The starting design is a helical minibinder of 91 residues, and its target is a DUF1579 domain-containing protein from Flavobacteriales.

Target sequence: MLFALPAFGQSIQQEKMQELSFLIGNWEGVSKSYKQGVVEKQVPAFTQISYKLDQSIITLDLQSESLQLHTVFYFDEKTNSYSYNPFYKTGSGSYKAEFIEGKLIVSPSETKRFIFTSSPEGDFIEYGENLVDGVWVKYFEDVFNRVEE

Starting binder sequence: SSERPMTMEDVYERIRRFERSIEQFKRTARAAEGRAMLEMALRYFERRFERFEEDVLEEAEESGLDLEEVRELLDELAEKVEAARAELLAQ

Modelled complex:
């Protein structure tokens, strides 16, 4: 029986982070927030997402009127899952994430989640949901188009 | 890697790609719901354009291109960036 050949010089972190390659790029988009099912606000947003540390982690920088954010993504061997680590001007977090069927699902709590996915058109989409009375309810959606440099 | 020198045809292609991104940016910037948000978006895009200019000029110099000619093309592109700014601010 033949083993699948490992990529020589590639770690498990590098391998797992390559699954998130749809995020990599310079992006611009529109961030929409919802209140009671209605778009409450929409703003332009700009994000730069790149590999760091020899492709073993991803960093994301986001700028918008309503939010400035630096996030680190890495793969945690101990939990066999991704970790999403946002840094705000006023604080930080560390949340478990799983990549399932083309979606990176970040779980800040049992009642809140962020989903990163690609569209058929090659954009990337991030949306957030709160669990309200047993139903996941969207409270924001960012649609990002890749910027050519 | 393929380290062939950049040609003037390559400069034109990169400029055409950037021109398409101006139209993309205009669509994004129209989401701004006020002057302050629009100005933030414009500052971001103008910094991106400045970096683009620096990168093209640096690569052109390394490739032995006529920098005066490249600068003239970048100046023409800059006029389009300024026109986009003016259009958005008139909304």
């Amino acid at each position: 029986m033949l083993f699948a050949l490992p990529a020589f010089g590639q770690s498990i972190q590098q391998e797992k982070m390559q699954e998130l390659s749809f995020l990599i790029g310079n992006w611009e988009g529109v961030s929409k927030s919802y209140k009671q099912g209605v778009v409450e606000k929409q703003v332009p947003a700009f994000t730069q997402i790149s590999y760091k540390l020899d492709q073993s982690i991803i960093t994301l920088d986001l700028q918008s009127e309503s939010l400035q954010l630096h996030t680190v993504f890495y793969f945690d061997e101990k939990t066999n899952s991704y970790s999403y680590n946002p840094f705000y001007k006023t604080g930080s977090g560390s949340y478990k994430a799983e990549f399932i069927e083309g979606k990176l699902i970040v779980s800040p709590s049992e009642t809140k989640r962020f989903i990163f996915t690609s569209s058929p058109e090659g954009d990337f989409i991030e949306y957030g949901e709160n669990l309200v009375d047993g139903v996941w309810v969207k409270y924001f959606e960012d649609v990002f188009n890749r910027v050519e440099e | 890697s393929s380290e062939r020198p950049m040609t003037m045809e390559d400069v034109y292609e990169r400029i055409r790609r950037f021109e398409r991104s101006i139209e993309q940016f205009k669509r994004t910037a129209r989401a701004a719901e006020g002057r302050a948000m629009l100005e933030m978006a414009l500052r971001y895009f103008e910094r991106r354009f400045e970096r683009f200019e620096e990168d093209v000029l640096e690569e052109a110099e390394e490739s032995g291109l006529d920098l005066e000619e490249v600068r003239e093309l970048l100046d023409e592109l800059a006029e389009k960036v300024e026109a986009a700014r003016a259009e958005l601010l008139a909304q």

The binder lays its first two helices across the target's strands. On helix 1, Phe25 and Thr28 meet target Glu28 and Phe46, while Arg20 forms a salt bridge with target Glu148. Ala32, in the connecting loop, rests on target Pro44. On helix 2, Met40, Ala41 and Tyr44 gather around target Phe46, and Arg48 pairs with target Glu28.

All structures and binding effects described here are computed, not measured. Each variant is compared with its parent, the best design up to that point.

## Arg48→Lys

Arg48, on helix 2, pairs with target Glu28 and lies against target Val147. Substituting lysine is expected to hurt, and the starting design remains the parent. The variant cannot be placed reliably on the target. Lysine keeps the charge, so the missing feature may be arginine's broad, flat guanidinium group, which can hydrogen-bond and pack at once.

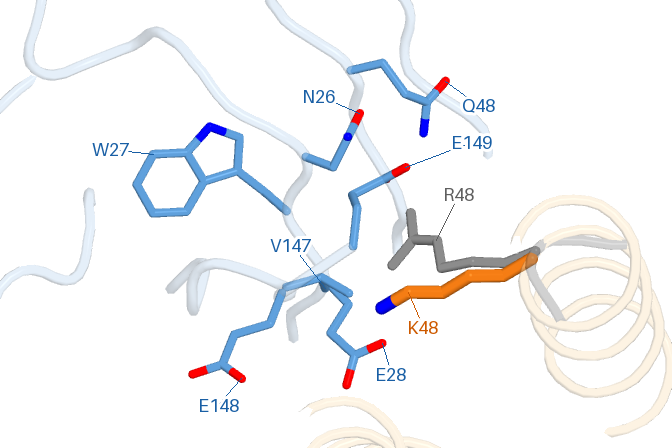
Arg48→Lys overlaid on the parent's pose near target Glu28 and Val147, with the old side chain gray, the new one orange and target residues blue. The close-ups each come from a single predicted structure, whose polar contacts are dashed; the text goes by what most predictions agree on, which may be fewer bonds.

## Arg17→Tyr

Arg17, on helix 1, only grazes target Glu148. The tyrosine variant scores below the parent and is set aside. Its position on the target is uncertain, but removing a positive charge beside the target's acidic tail is a plausible cost.

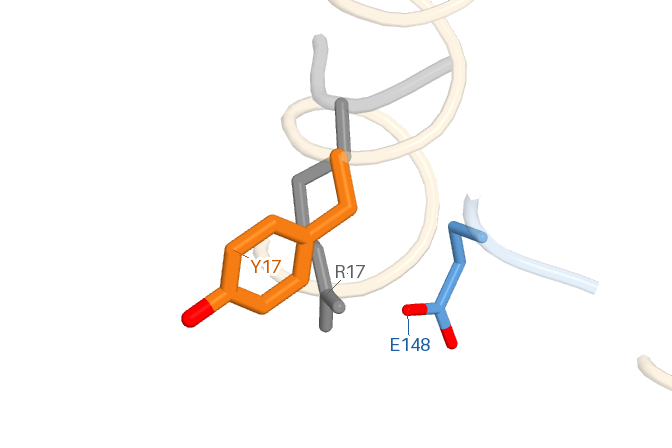
Arg17→Tyr beside target Glu148.

## Met37→Gly, Met40→Ala and Tyr44→Arg

On helix 2, Met37 touches target Val43 and Glu65, Met40 touches target Phe46 and Ser64, and Tyr44 also leans on that phenylalanine. Changing all three gives a predicted loss, so the parent stays. No dependable pose emerges. The combination strips much nonpolar surface from the helix, although no single mutation can be blamed.

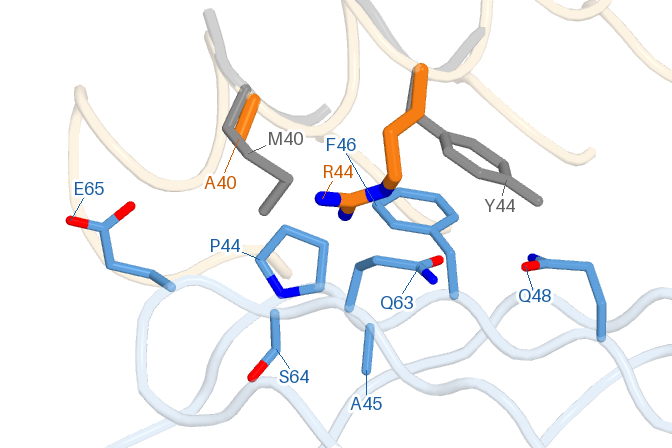
Tyr44→Arg and Met40→Ala overlaid on the parent's pose near target Phe46, Gln63 and Ser64.

## Ala41→Gly

The methyl group of Ala41, on helix 2, sits against target Phe46. With glycine here, the binder is predicted to bind more weakly, and the mutation is dropped. The binding mode is unresolved. Glycine probably leaves a gap beside the ring and makes the helix less stable.

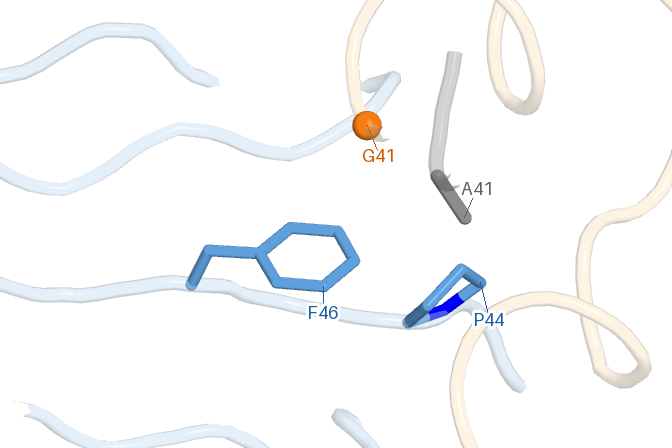
Ala41→Gly near target Pro44 and Phe46.

## Ala32→Leu

Ala32 lies in the binder's loop, against target Pro44. The predicted effect of leucine is negative, and alanine stays. The complex is too uncertain to read contacts from, but a branched side chain may be too bulky for this close approach.

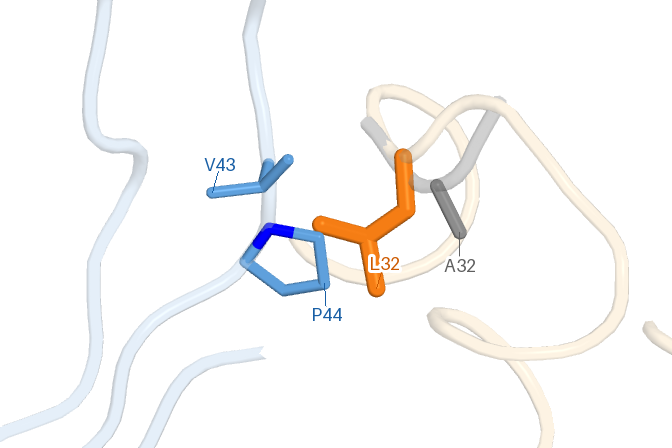
Ala32→Leu overlaid on the parent's pose beside target Val43 and Pro44.

## Ala32→Arg

The same alanine next to target Pro44 now becomes long, flexible and charged. This variant also scores below the parent and is discarded, again without a trustworthy pose. Since leucine and arginine differ so much in chemistry, size is the likely shared problem.

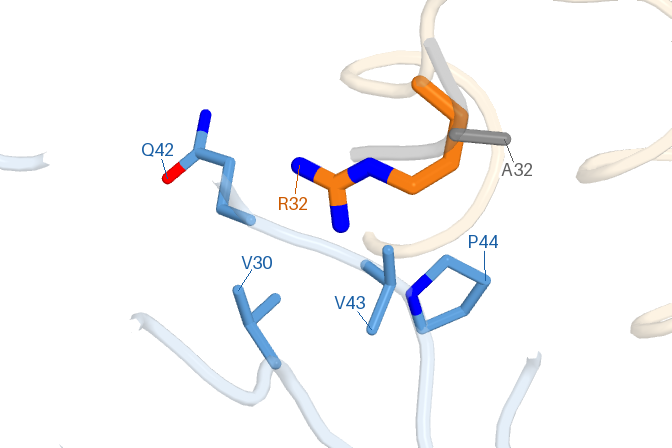
Ala32→Arg among target Val30, Gln42, Val43 and Pro44.

## Ala32→Gly

This mutation removes the methyl group that meets target Pro44. The result is a predicted gain, and the variant becomes the parent. Gly32 only brushes target Gln42 and Pro44, but the backbone of binder Ala31 now hydrogen-bonds to that glutamine, while binder Phe25 loses its backbone hydrogen bond to target Glu28. A smaller, more flexible residue may let the loop settle against the strand.

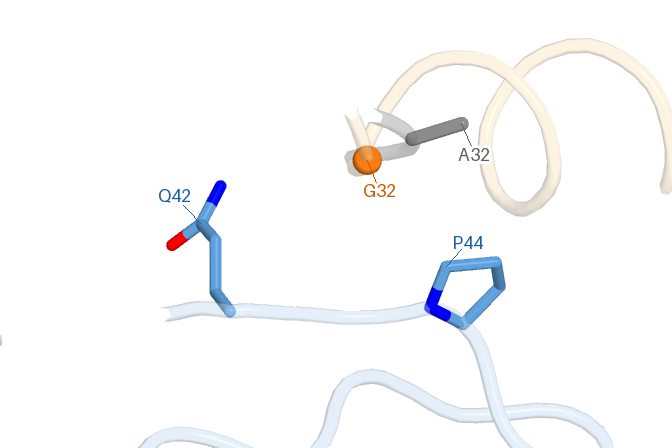
Ala32→Gly beside target Gln42 and Pro44.

## Ala29→Val

Ala29, on helix 1, makes only glancing contact with target Pro44. Valine is expected to hurt and is not kept. It skims target Pro44 and Phe46 without packing firmly. Binder Met37 shifts from target Val43 to Ser64, and binder Tyr44 gains a hydrogen bond to target Glu28. The added bulk may nudge the helices out of place, and valine is also a poorer helix former.

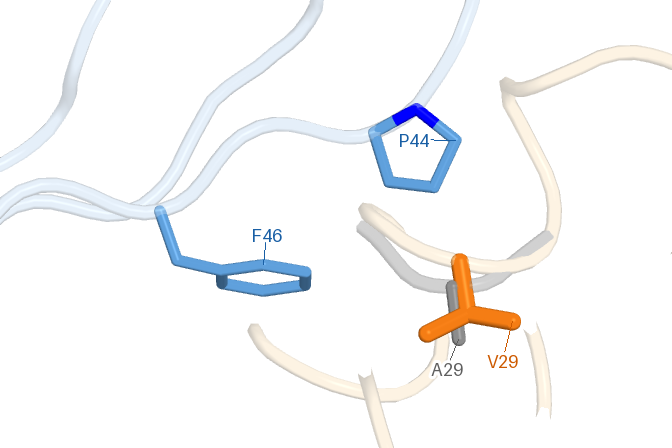
Ala29→Val near target Pro44 and Phe46.

## Ser21→Ala

Ser21, on helix 1, lies just within reach of target Glu148. Removing its hydroxyl brings a large predicted loss, so serine stays. The variant has no reliable pose. A polar group may matter here, but the parent's faint contact does not explain so large an effect.

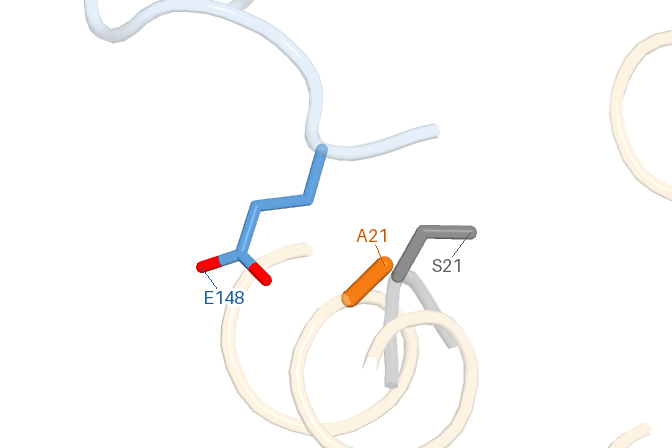
Ser21→Ala near target Glu148.

## Arg47→Glu

Arg47, on helix 2, hydrogen-bonds to target Gln63. Reversing its charge leaves predicted binding essentially unchanged, and the parent is retained. Glu47 makes no lasting contact with the target, which suggests that the original bond contributes little.

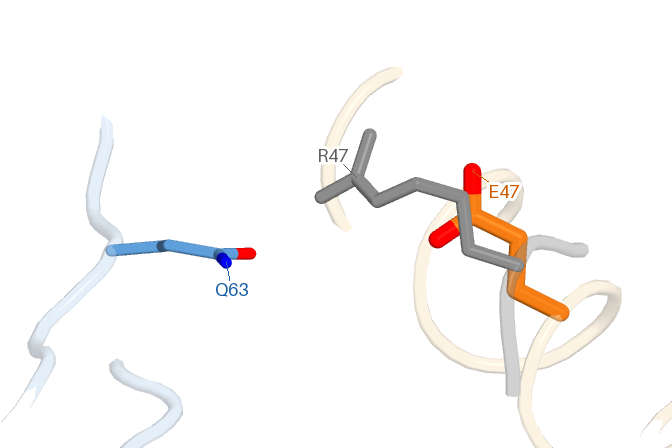
Arg47→Glu near target Gln63.

## Arg17→Gln, Gln24→Leu and Tyr44→Phe

In the parent, Arg17 rests against target Glu149, Gln24 hydrogen-bonds to the backbone of target Arg146, and Tyr44 contacts target Glu28 and Phe46. The triple variant is predicted to bind far more weakly and is rejected. Its placement is uncertain. Each mutation removes a charge or a hydrogen-bonding group, so lost polar interactions are a reasonable suspect, but the effects cannot be separated.

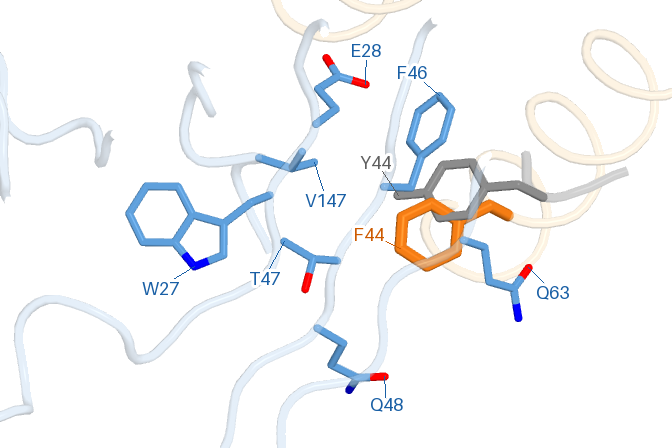
Tyr44→Phe near target Glu28, Phe46, Gln48 and Gln63.

## Met37→Ala

Met37, early in helix 2, lies against target Val43 and Glu65. The alanine variant scores far above the parent and replaces it. Ala37 still reaches both target residues. The backbone of binder Glu33 now hydrogen-bonds to that of target Gln42, and binder Phe25 and Thr28 regain hydrogen bonds to target Glu28, although binder Ala31 leaves target Val30. Methionine was probably more than this space could comfortably hold, whereas alanine permits a closer fit and still favors the helix.

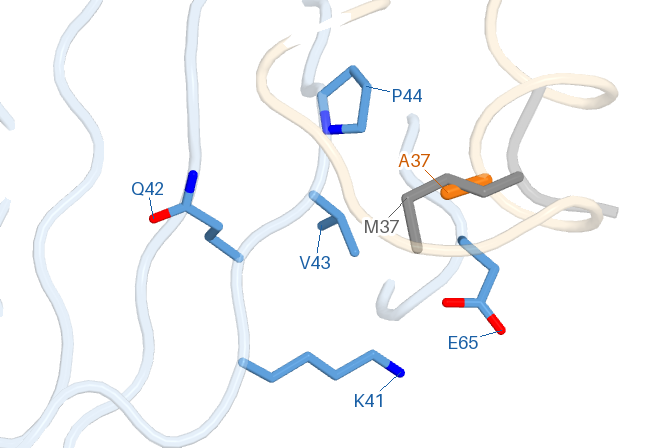
Met37→Ala near target Gln42, Val43 and Glu65.

## Glu33→Leu

Glu33, in the loop, packs against target Gln42 and shares a backbone hydrogen bond with it. The predicted effect of leucine is strongly negative, so glutamate stays. No clear pose is found. Leucine has the same backbone groups, which points to the side chain: a branched hydrocarbon may suit this polar strand poorly.

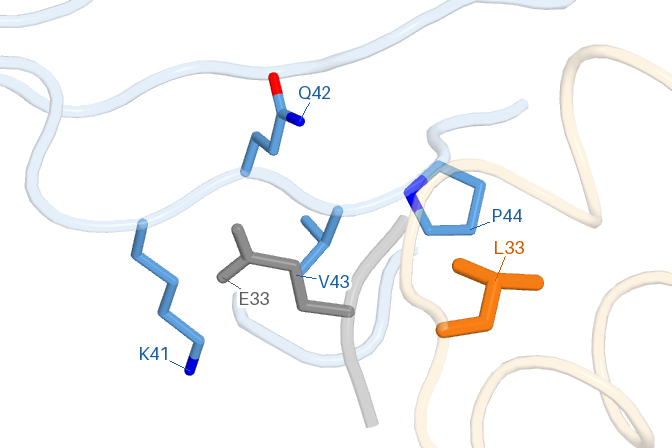
Glu33→Leu near target Lys41 and Gln42.

## Gly32→Ala, Ala37→Gly and Tyr44→Phe

Gly32 lightly touches target Gln42, Val43 and Pro44, Ala37 sits on target Val43 and Glu65, and Tyr44 contacts target Phe46. Together the three mutations are expected to hurt, and the parent stands.

Ala32 packs against target Pro44 and Phe44 stays on target Phe46, but Gly37 makes only faint contacts. The backbones of binder Ala31 and Glu33 lose their hydrogen bonds to target Gln42, although Glu33 finds a different bond to that residue's backbone. Position 37 may need its methyl group, but this variant does not isolate it.

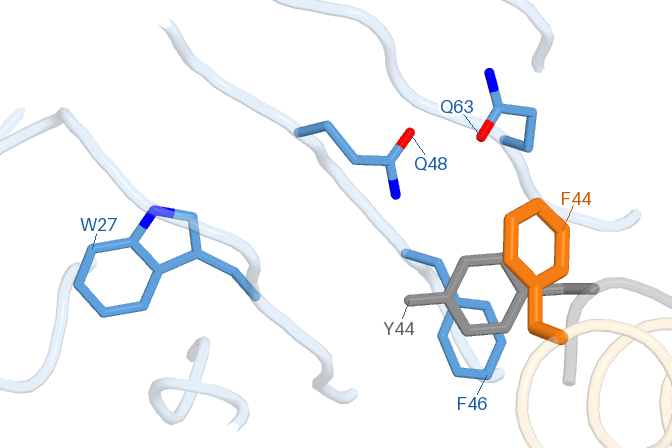
Tyr44→Phe near target Phe46, Gln48 and Gln63.

## Thr28→Val

Thr28, on helix 1, hydrogen-bonds to target Glu28 and packs against target Gly29 and Phe46. Valine scores about level with the parent and is not adopted. It keeps the packing and adds target Pro44. Target Glu28 loses its hydrogen bonds to binder positions 24, 25 and 28 but gains one from binder Tyr44. Shape seems to matter more here than the hydroxyl, perhaps because other contacts compensate.

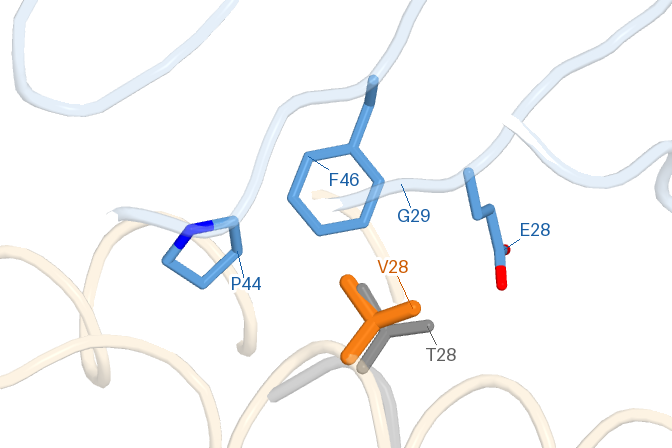
Thr28→Val among target Glu28, Gly29, Pro44 and Phe46.

## Glu68→Gly

Binder Glu68, on helix 3, has no persistent contact with the target. Glycine makes no appreciable predicted difference, and the parent is kept. Gly68 is likewise out of contact, which probably explains the tolerance, although binder Gln24 loses a hydrogen bond to target Glu28.

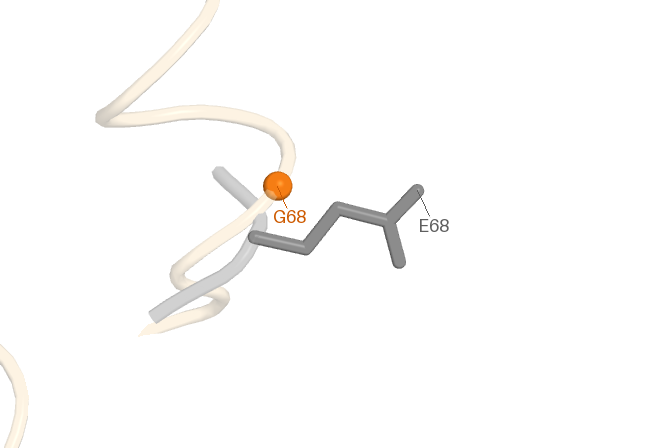
Glu68→Gly, with no target residue close enough to be drawn.

## Gly32→Ala, Glu33→Gln and Met40→Phe

In the loop, Gly32 grazes target Gln42, Val43 and Pro44, and Glu33 bonds to the backbone of that glutamine. On helix 2, Met40 contacts target Phe46, Gln63 and Ser64. This variant is predicted to bind more tightly and becomes the parent.

Ala32 rests on target Pro44. Gln33 keeps the backbone pairing with target Gln42, adds a side-chain hydrogen bond to that backbone, and packs against target Lys41. Phe40 lies across target Gln63, Ser64 and Glu65, while binder Tyr44 gains a hydrogen bond to target Gln48. Some contacts with target Glu28 and Glu65 are lost elsewhere. Glutamine's hydrogen-bonding amide and phenylalanine's broad ring are both plausible contributors, but the credit belongs to the combination.

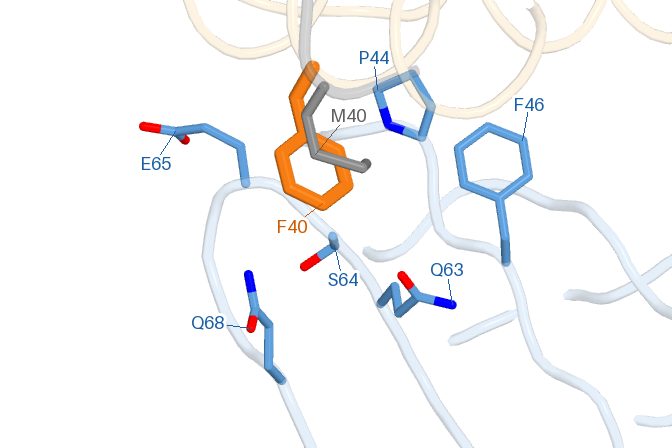
Met40→Phe near target Phe46, Gln63, Ser64 and Glu65.

## Ser21→Arg

Ser21 now lightly touches target Val147 and Glu148. With arginine, the predicted effect is neutral, so the parent is unchanged. Arg21 forms a salt bridge with target Glu28 and packs against target Val147, while binder Arg48 gives up those same contacts. One arginine apparently substitutes for the other, with no net benefit.

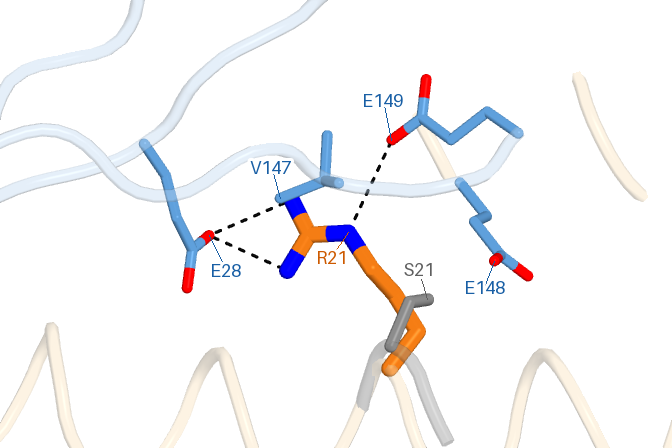
Ser21→Arg near target Glu28, Val147 and Glu148.

## The best design and what the target favors

The best design carries Glu33→Gln, Met37→Ala and Met40→Phe, with position 32 back at alanine. It scores far above the starting design, and its interface is modelled with confidence.

Final binder sequence: SSERPMTMEDVYERIRRFERSIEQFKRTARAAQGRAALEFALRYFERRFERFEEDVLEEAEESGLDLEEVRELLDELAEKVEAARAELLAQ

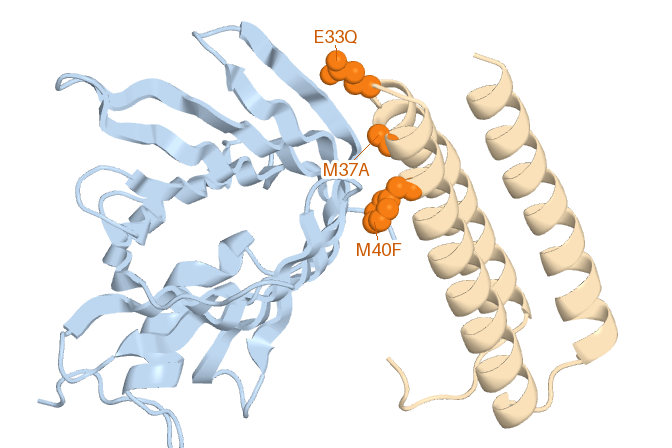
The final complex, with the target pale blue, the binder pale orange and side chains that differ from the start shown as orange spheres.

The predictions favor a close fit over target Val43, Pro44 and Phe46. Binder Phe25 and Tyr44 supply aromatic packing on that phenylalanine, with small residues nearby: alanine at 29, 37 and 41, and alanine or glycine at 32. Position 28 accepts threonine or valine. Alanine at 37 is the single mutation with the largest predicted benefit, while the best combination finds room for a ring at 40, over target Gln63 to Glu65.

Around this center, the predictions favor polar side chains. Glutamine or glutamate at binder position 33 lies along target Gln42, Gln24 reaches the backbone of target Arg146, and Arg17 and Arg20 face the target's acidic tail. An arginine pairs with target Glu28, from position 48 or 21, but having both brings no predicted gain. Binder positions 47 and 68 appear tolerant.

The computed results argue against added bulk at binder positions 29 and 32, methionine at 37, glycine at 41, lysine at 48, tyrosine at 17, and especially alanine at 21 or leucine at 33. Glycine at 37 and replacements for Tyr44 appear only in unfavorable combinations, so they merit caution, though their individual effects are unknown.